# A minibinder at the strand edge of a HEPN domain

A glycine sits at the end of a loop in the target, a HEPN domain-containing protein from Pseudomonadota. With no side chain in the way, its backbone lies open to a partner. A short strand follows it, and a neighbouring helix presents a mixture of nonpolar and charged side chains. The subject here is a 63-residue minibinder designed against this surface. Every structure and every effect on binding is a computer prediction, not a measurement.

Target sequence: MGIKGETCIGFLESSQEFLLSAELVLNKTHGVFLPAYFLLGRSIELSLKAFLLHRGLPIKELRKKKYGHNLVTLLNESLNKGIEKEIAINNVEKGVIELLSYDYADKRFEYRITGGQYCLPLIDVTCEIAKKLAFMDLNNLCYPD

Starting binder sequence: MRISIKEAKELLERIRNGDPIEPLDVLVYDDNGRQVLRIIIIGDPNPPAADLILRYLDAIEAQ

The two are predicted to dock like this:
Amino acid sequence: MGIKGETCIGFLESSQEFLLSAELVLNKTHGVFLPAYFLLGRSIELSLKAFLLHRGLPIKELRKKKYGHNLVTLLNESLNKGIEKEIAINNVEKGVIELLSYDYADKRFEYRITGGQYCLPLIDVTCEIAKKLAFMDLNNLCYPD
Amino acid sequence: MRISIKEAKELLERIRNGDPIEPLDVLVYDDNGRQVLRIIIIGDPNPPAADLILRYLDAIEAQ
Repeated sequence: MGIKGETCIGFLESSQEFLLSAELVLNKTHGVFLPAYFLLGRSIELSLKAFLLHRGLPIKELRKKKYGHNLVTLLNESLNKGIEKEIAINNVEKGVIELLSYDYADKRFEYRITGGQYCLPLIDVTCEIAKKLAFMDLNNLCYPD
Repeated sequence: MRISIKEAKELLERIRNGDPIEPLDVLVYDDNGRQVLRIIIIGDPNPPAADLILRYLDAIEAQ
């Protein structure tokens, strides 16, 4: 009774778990809370990977360094493969993902920096786009085989 | 501390130019009172991010 982790369904279920975790954390915190941004970033990453697997991108390609944790690369490839036919993503939401990726891809949300800067996008918009992605209707998209 | 998008853009230009910036934690608001960004400077700011953030703020203003 195992879970298929590196499948369309597996990535999407994991994305939903990270989103739920972020929502629970945000209900309990005030001010800056970088772990919430990490959880939302991971949710977005997994949702985009689920979409790309469904659109035929092999798991081997998703493991390549150019994808990895780079939310911009994942978003751009998803746009190229028609994700906007499934959900609307406006320019602010695209900007949120791009801004988030700057810190997320370099693990700055899980390893707190001691110098430099953070520029944190709208947490509410970040949650909204993470939720749109995590709850895409993939019955037609994640059809087996 | 609360600042406008205009003030945030001015701060980002100073960061891009390498101006000295004291540590700060500011909330950026649009003309409708919605918080659109939070800028936290702990030490030496990161100029390469400024163009990305300016584009994000432009997208906010275009809505």

In the starting model, the binder's third strand runs alongside the target strand, with backbone hydrogen bonds from binder R38 and I40 to target L120 and Y118. The binder loop that follows meets the glycine, G116, and the binder's second helix lies against the target helix from N91 to Y102.

Each variant is made from the best design so far, the incumbent, and compared with it. All replacements are in the binder.

## The loop and the facing helices

The first variant changes D to V at position 44, where the aspartate forms a backbone hydrogen bond with target G116. Predicted binding worsens, and the starting design remains the incumbent. The valine only grazes target G116 and Q117, while binder I40 and I42 lose their packing against target V32 and Y118, respectively. A side chain that branches so close to the backbone may bend the loop out of its preferred shape.

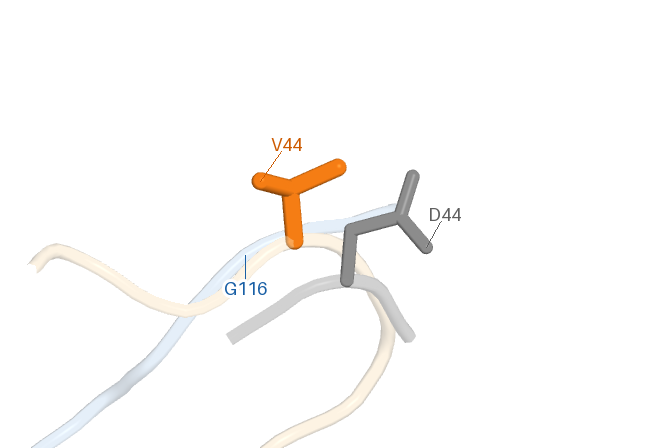
D to V at position 44 is shown near target G116, with the old side chain gray, the new one orange and the target blue. Only one of the repeated predictions is pictured each time, with dashes for its possible hydrogen bonds; only those that persist from model to model count as bonds in the text.

The next variant combines L to M at position 37 with Y to N at position 56. The leucine rests on target C119 and L120, and the tyrosine covers target G95, V96 and L99. The computed outcome is a loss of binding, and the pair is dropped. The model cannot place this variant reliably, so there are no new contacts to interpret. A small amide would plausibly cover the nonpolar helix surface less well than a ring, but either replacement could be responsible.

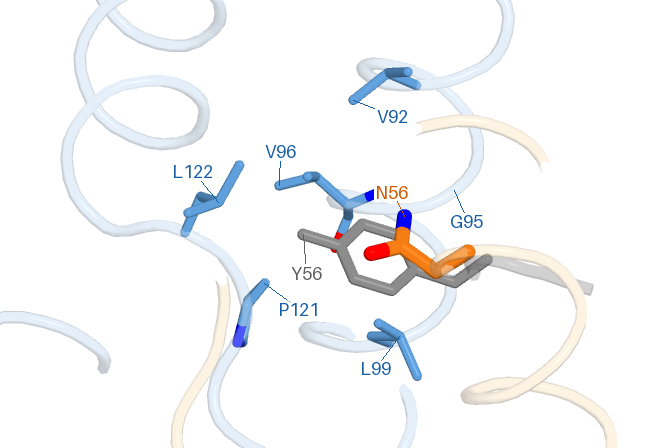
Y to N at position 56 is shown with target V92, G95, V96, L99, P121 and L122.

Another variant pairs D to Q at position 44, beside target G116, with I to V at position 60, where the second helix touches target V92. Predicted binding moves upward, and this becomes the incumbent. Q44 keeps the backbone bond to G116, and V60 still meets V92. These contacts do not explain the gain, and neither replacement can be credited alone.

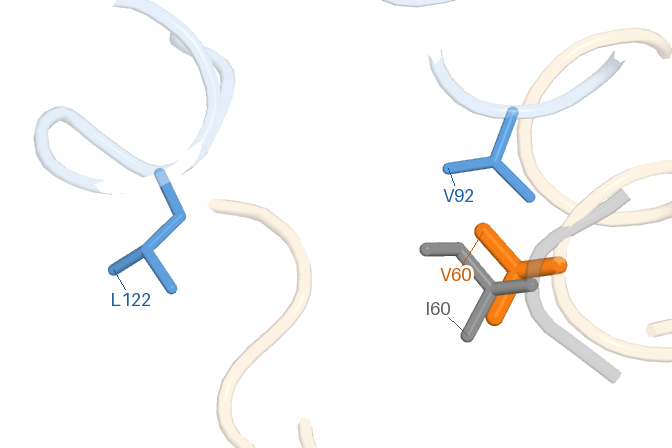
I to V at position 60 is shown with target V92 and L122.

## The paired strands and the adjoining helix face

I to Y at position 40 comes together with A to S at position 49. The isoleucine lies against target V32 while its backbone bonds to Y118, and the alanine touches target Y102. With these replacements, modelled affinity falls, and the incumbent stays. Y40 retains the backbone bond but leans on Y118 in place of V32. S49 keeps the Y102 contact and adds a hydrogen bond to target Q117, which binder I41 now also touches. The new contacts may not repay the loss at V32 or the cost of taking a hydroxyl out of water.

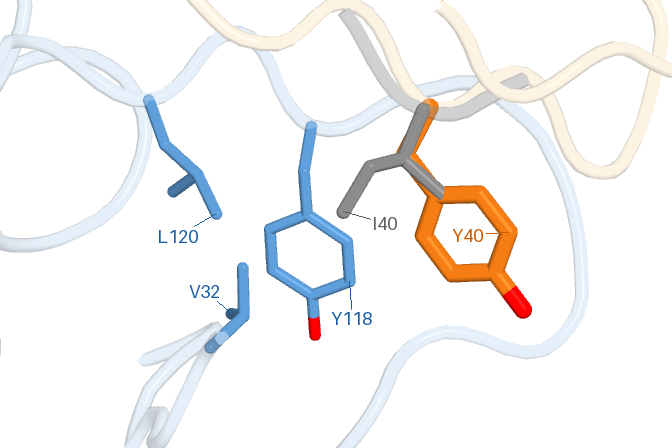
I to Y at position 40 is shown with target V32, Y118 and L120.

L to P at position 52 alters a residue of the second helix that sits against target E98, L99 and Y102. Binding drops in the model, so the leucine is retained. Of those partners, the proline reaches only E98. Proline also lacks the amide hydrogen that a helix uses for its internal bonds, and the resulting strain may matter more than the lost surface.

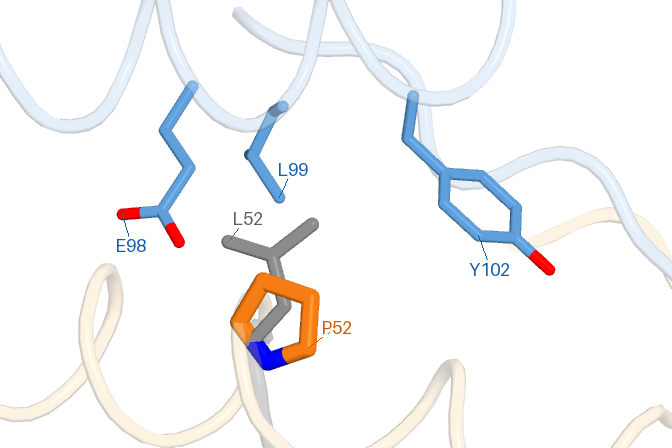
L to P at position 52 is shown with target E98, L99 and Y102.

## Around the target's glycine loop

The next variant makes R to Y at position 38 and G to N at position 43. The arginine touches target V32 and pairs its backbone with L120, while the binder's glycine pairs with target G116. The predicted verdict is much weaker binding, and neither replacement is kept. Y38 preserves the old contacts and adds packing against L120. N43 meets target G115 and still bonds to G116, but no longer backbone to backbone. Binder I40 shifts from target V32 to Y118, which binder I42 releases. The loop may need a conformation that glycine adopts most easily, although the tyrosine's share is unknown.

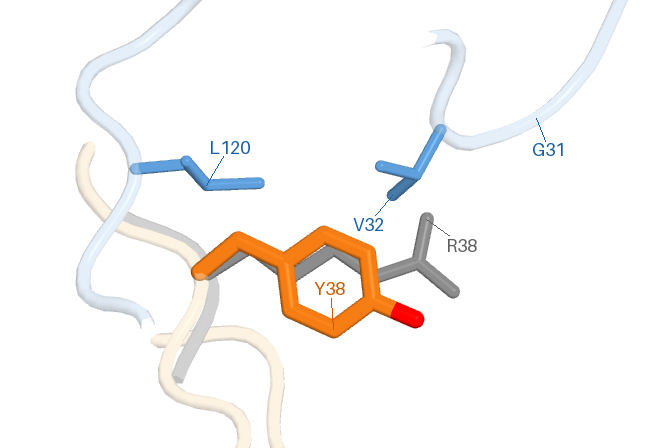
R to Y at position 38 is shown with target G31, V32 and L120.

I to L at position 41 is combined with I to T at position 42. Binder I41 only brushes target G116 and Q117, whereas I42 nestles among target I113, T114, G115 and Y118 and makes a backbone bond to G116. The expected result is a loss of binding, leaving the incumbent in place. L41 now rests on Q117, and T42 adds a hydrogen bond to the G116 backbone but gives up the isoleucine's packing. Threonine is probably too small and polar for this patch, though its effect is not isolated.

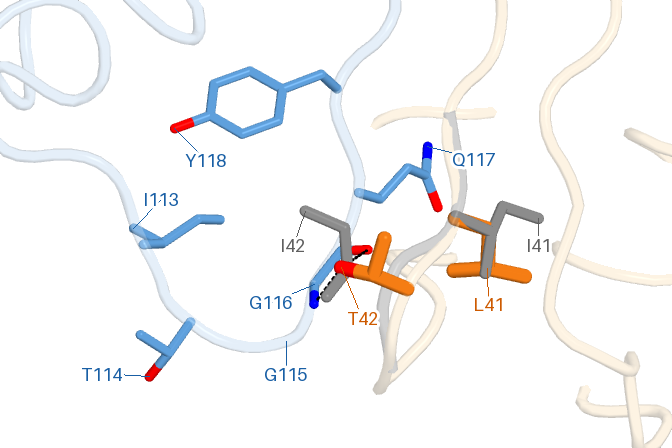
I to T at position 42 and I to L at position 41 are shown with target I113 through Y118.

A further variant joins I to K at position 42, on the same patch, with A to E at position 59, where the alanine touches target N91 and V92. Predicted binding moves sharply downward, and both are discarded. K42 holds only the backbone bond to target G116, and E59 keeps N91 but loses V92. Each replacement puts a charge where a nonpolar group was packed, so both may contribute.

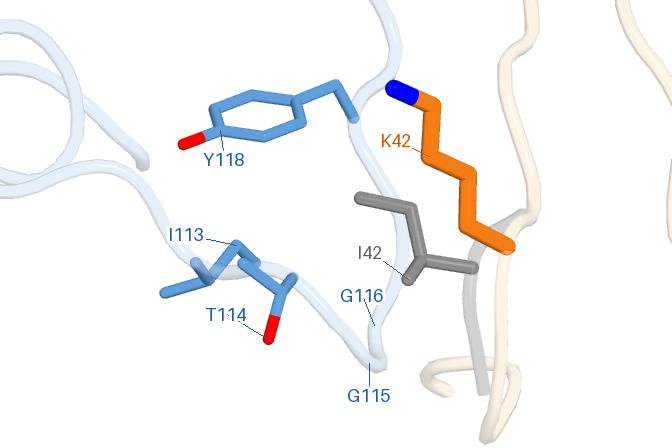
I to K at position 42 is shown with target I113, T114, G115, G116 and Y118.

N to E at position 46 changes a loop residue that hydrogen-bonds to target Y102 and, through its backbone, to Q117. With this replacement, computed affinity rises, and the variant becomes the incumbent. The glutamate keeps those bonds, adds a side-chain bond to Q117, settles against G116 and Q117, and forms a salt bridge with target R108. Its extra reach and negative charge probably suit a site where a positive arginine lies beside other hydrogen-bond donors.

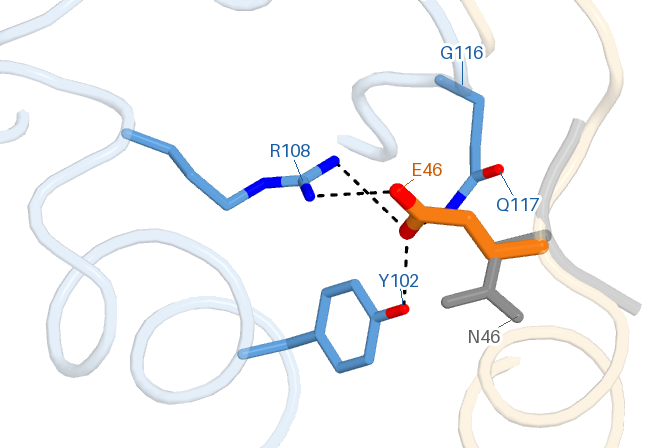
N to E at position 46 is shown with target Y102, R108, G116 and Q117.

I to L at position 39 is tried with A to L at position 49. The original residues touch target C119 and Y102, respectively. Binding drops steeply in the model, and the incumbent stands. Both contacts survive, and L49 also reaches target Q117. However, binder E46 loses its side-chain bond to Q117 and its packing against G116, and binder A59 parts from target V92. The larger residue at 49 may crowd the polar site, though the altered branching at 39 could also matter.

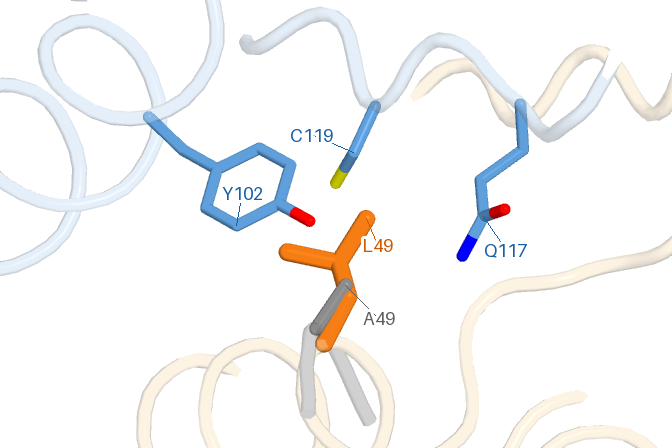
A to L at position 49 is shown with target Y102, Q117 and C119.

I to F at position 42 is a single replacement of the residue lying among target I113, T114, G115 and Y118. Predicted binding worsens, so isoleucine stays. The ring touches the whole stretch from I113 to Y118, yet binder Q44 loses its backbone bond to target G116, and binder E46 no longer lies against that glycine. The ring seems to make room for itself at its neighbours' expense, so wider contact need not mean a better fit.

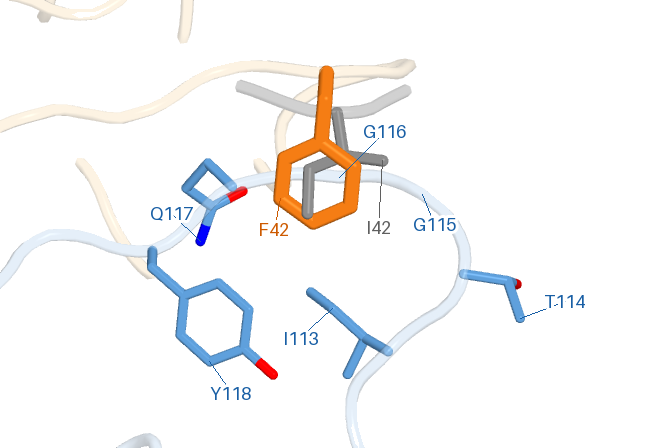
I to F at position 42 is shown with target I113 through Y118.

## Behind the interface and along the target helix

L to A at position 12 falls in the binder's first helix, where the leucine has no lasting contact with the target. The computed outcome is an improvement in binding, and A12 is carried forward. The alanine also stays clear of the target, but contacts shift elsewhere. Binder L37 gains target L99, and binder A49 moves from target Y102 to Q117. Binder I39 leaves target C119, and Q44 loses its backbone bond to G116. A small adjustment of the binder's fold is possible, but these mixed changes offer no clear explanation.

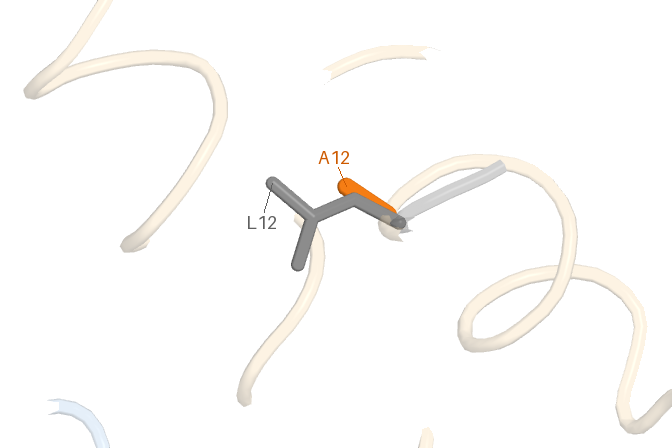
L to A at position 12 is shown, with no target residue near enough to be drawn.

L to W at position 37 replaces a strand residue that now touches target L99 and C119. With tryptophan, modelled affinity falls a long way, and the leucine is kept. W37 stays on C119 and hydrogen-bonds to the backbone of target L120, but it loses L99, and several other binder contacts rearrange. The indole is probably too bulky for the space between the target's strand and helix.

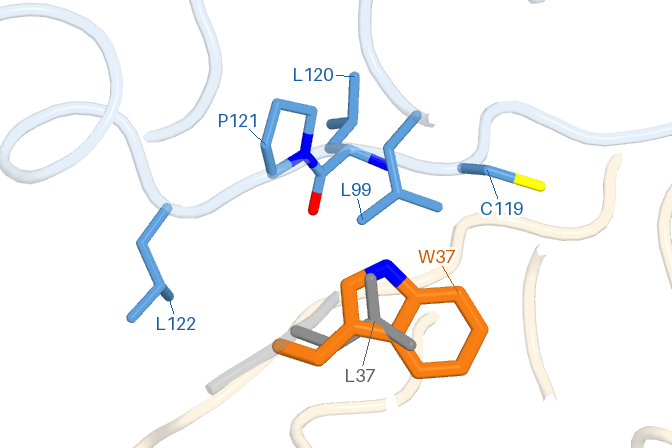
L to W at position 37 is shown with target L99 and C119 through L122.

R to K at position 55 exchanges a helix residue that forms a salt bridge with target E98. Binding holds about steady in the model, and the incumbent keeps its arginine. Lysine makes the same bridge, which suggests that either positive side chain serves.

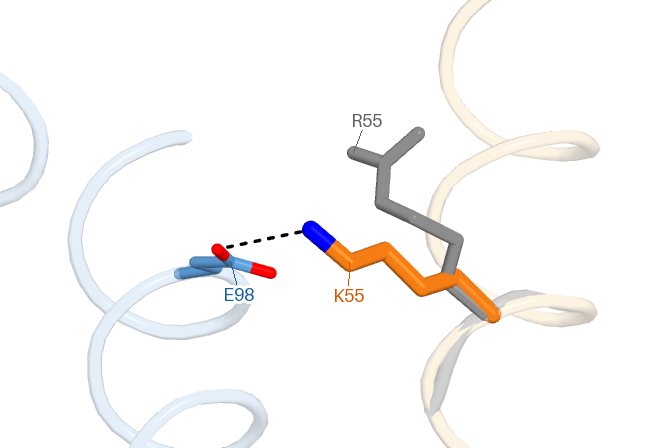
R to K at position 55 is shown with target E98.

I to V at position 41 accompanies L to G at position 52. The isoleucine skims target G116 and Q117, and the leucine lies on target E98, L99 and Y102. Predicted binding shows no clear movement, and the incumbent is unchanged. G52 scarcely reaches the target helix, while binder V41 and I15 now touch target Q117. Binder L37 moves from target L99 and C119 to L120, and binder I39 regains C119. These contacts may offset the missing leucine, or its packing may simply contribute little.

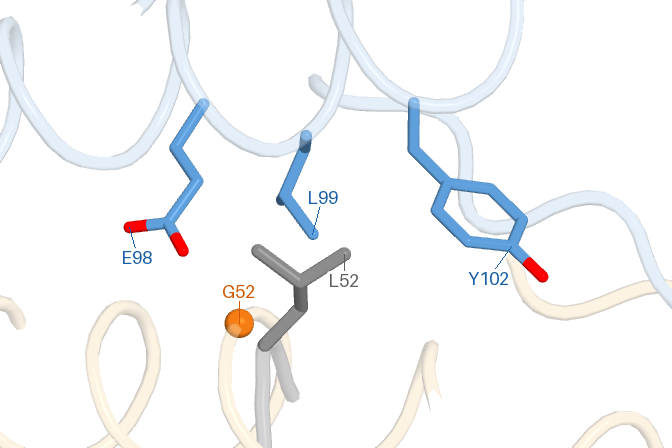
L to G at position 52 is shown with target E98, L99 and Y102.

L to I at position 52 changes only the branching of the side chain that meets target E98, L99 and Y102. The predicted verdict is essentially unchanged binding, and leucine remains. Isoleucine reaches the same partners, consistent with a position that tolerates different side chains provided the helix is undisturbed.

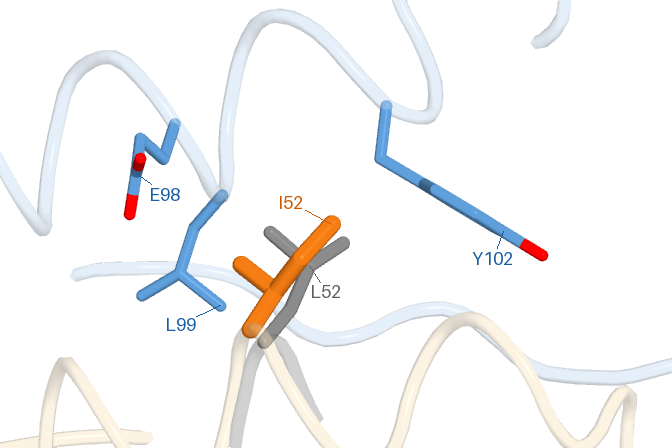
L to I at position 52 is shown with target E98, L99 and Y102.

## The interface as a whole

The best design overall carries L to A at position 12, D to Q at position 44, N to E at position 46 and I to V at position 60. Its predicted binding is far better than that of the start, and its interface is modelled with confidence.

Final binder sequence: MRISIKEAKELAERIRNGDPIEPLDVLVYDDNGRQVLRIIIIGQPEPPAADLILRYLDAVEAQ

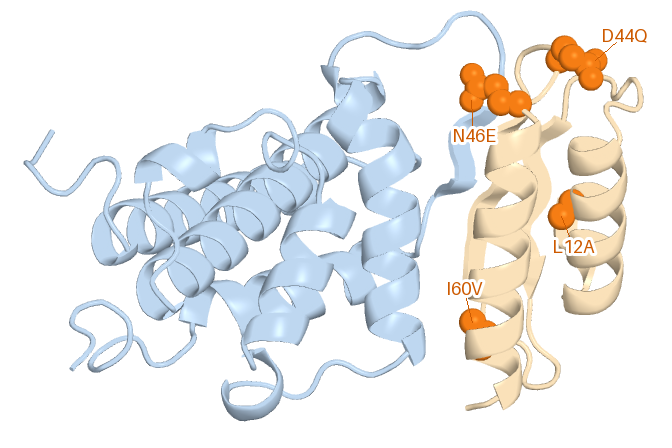
The final complex is shown with the target pale blue, the binder pale orange and the side chains that differ from the start as orange spheres.

The predictions favor a binder whose backbone pairs with target L120, Y118 and G116 through positions 38, 40, 42 and 43. Along this edge they prefer medium-sized aliphatic side chains, most clearly leucine at 37 against target L99 and C119, and isoleucine at 42 against the target loop. Glutamate is favored at 46, where it engages target Y102, R108 and Q117.

On the binder's second helix, Y56, A59 and V60 cover the surface around target V92, G95 and L99, and either arginine or lysine at 55 pairs with target E98. Position 52 takes leucine or isoleucine about equally well. The case for keeping I40, G43, Y56 and the alanines at 49 and 59 is less certain, as is the case for Q44 and V60, because it rests on paired replacements.

The predictions disfavor large aromatic rings at 37 and 42, valine at 44, proline at 52, and probably polar or charged side chains at 42. An added hydrogen bond or a broader contact is no assurance of stronger predicted binding when it displaces packing already in place.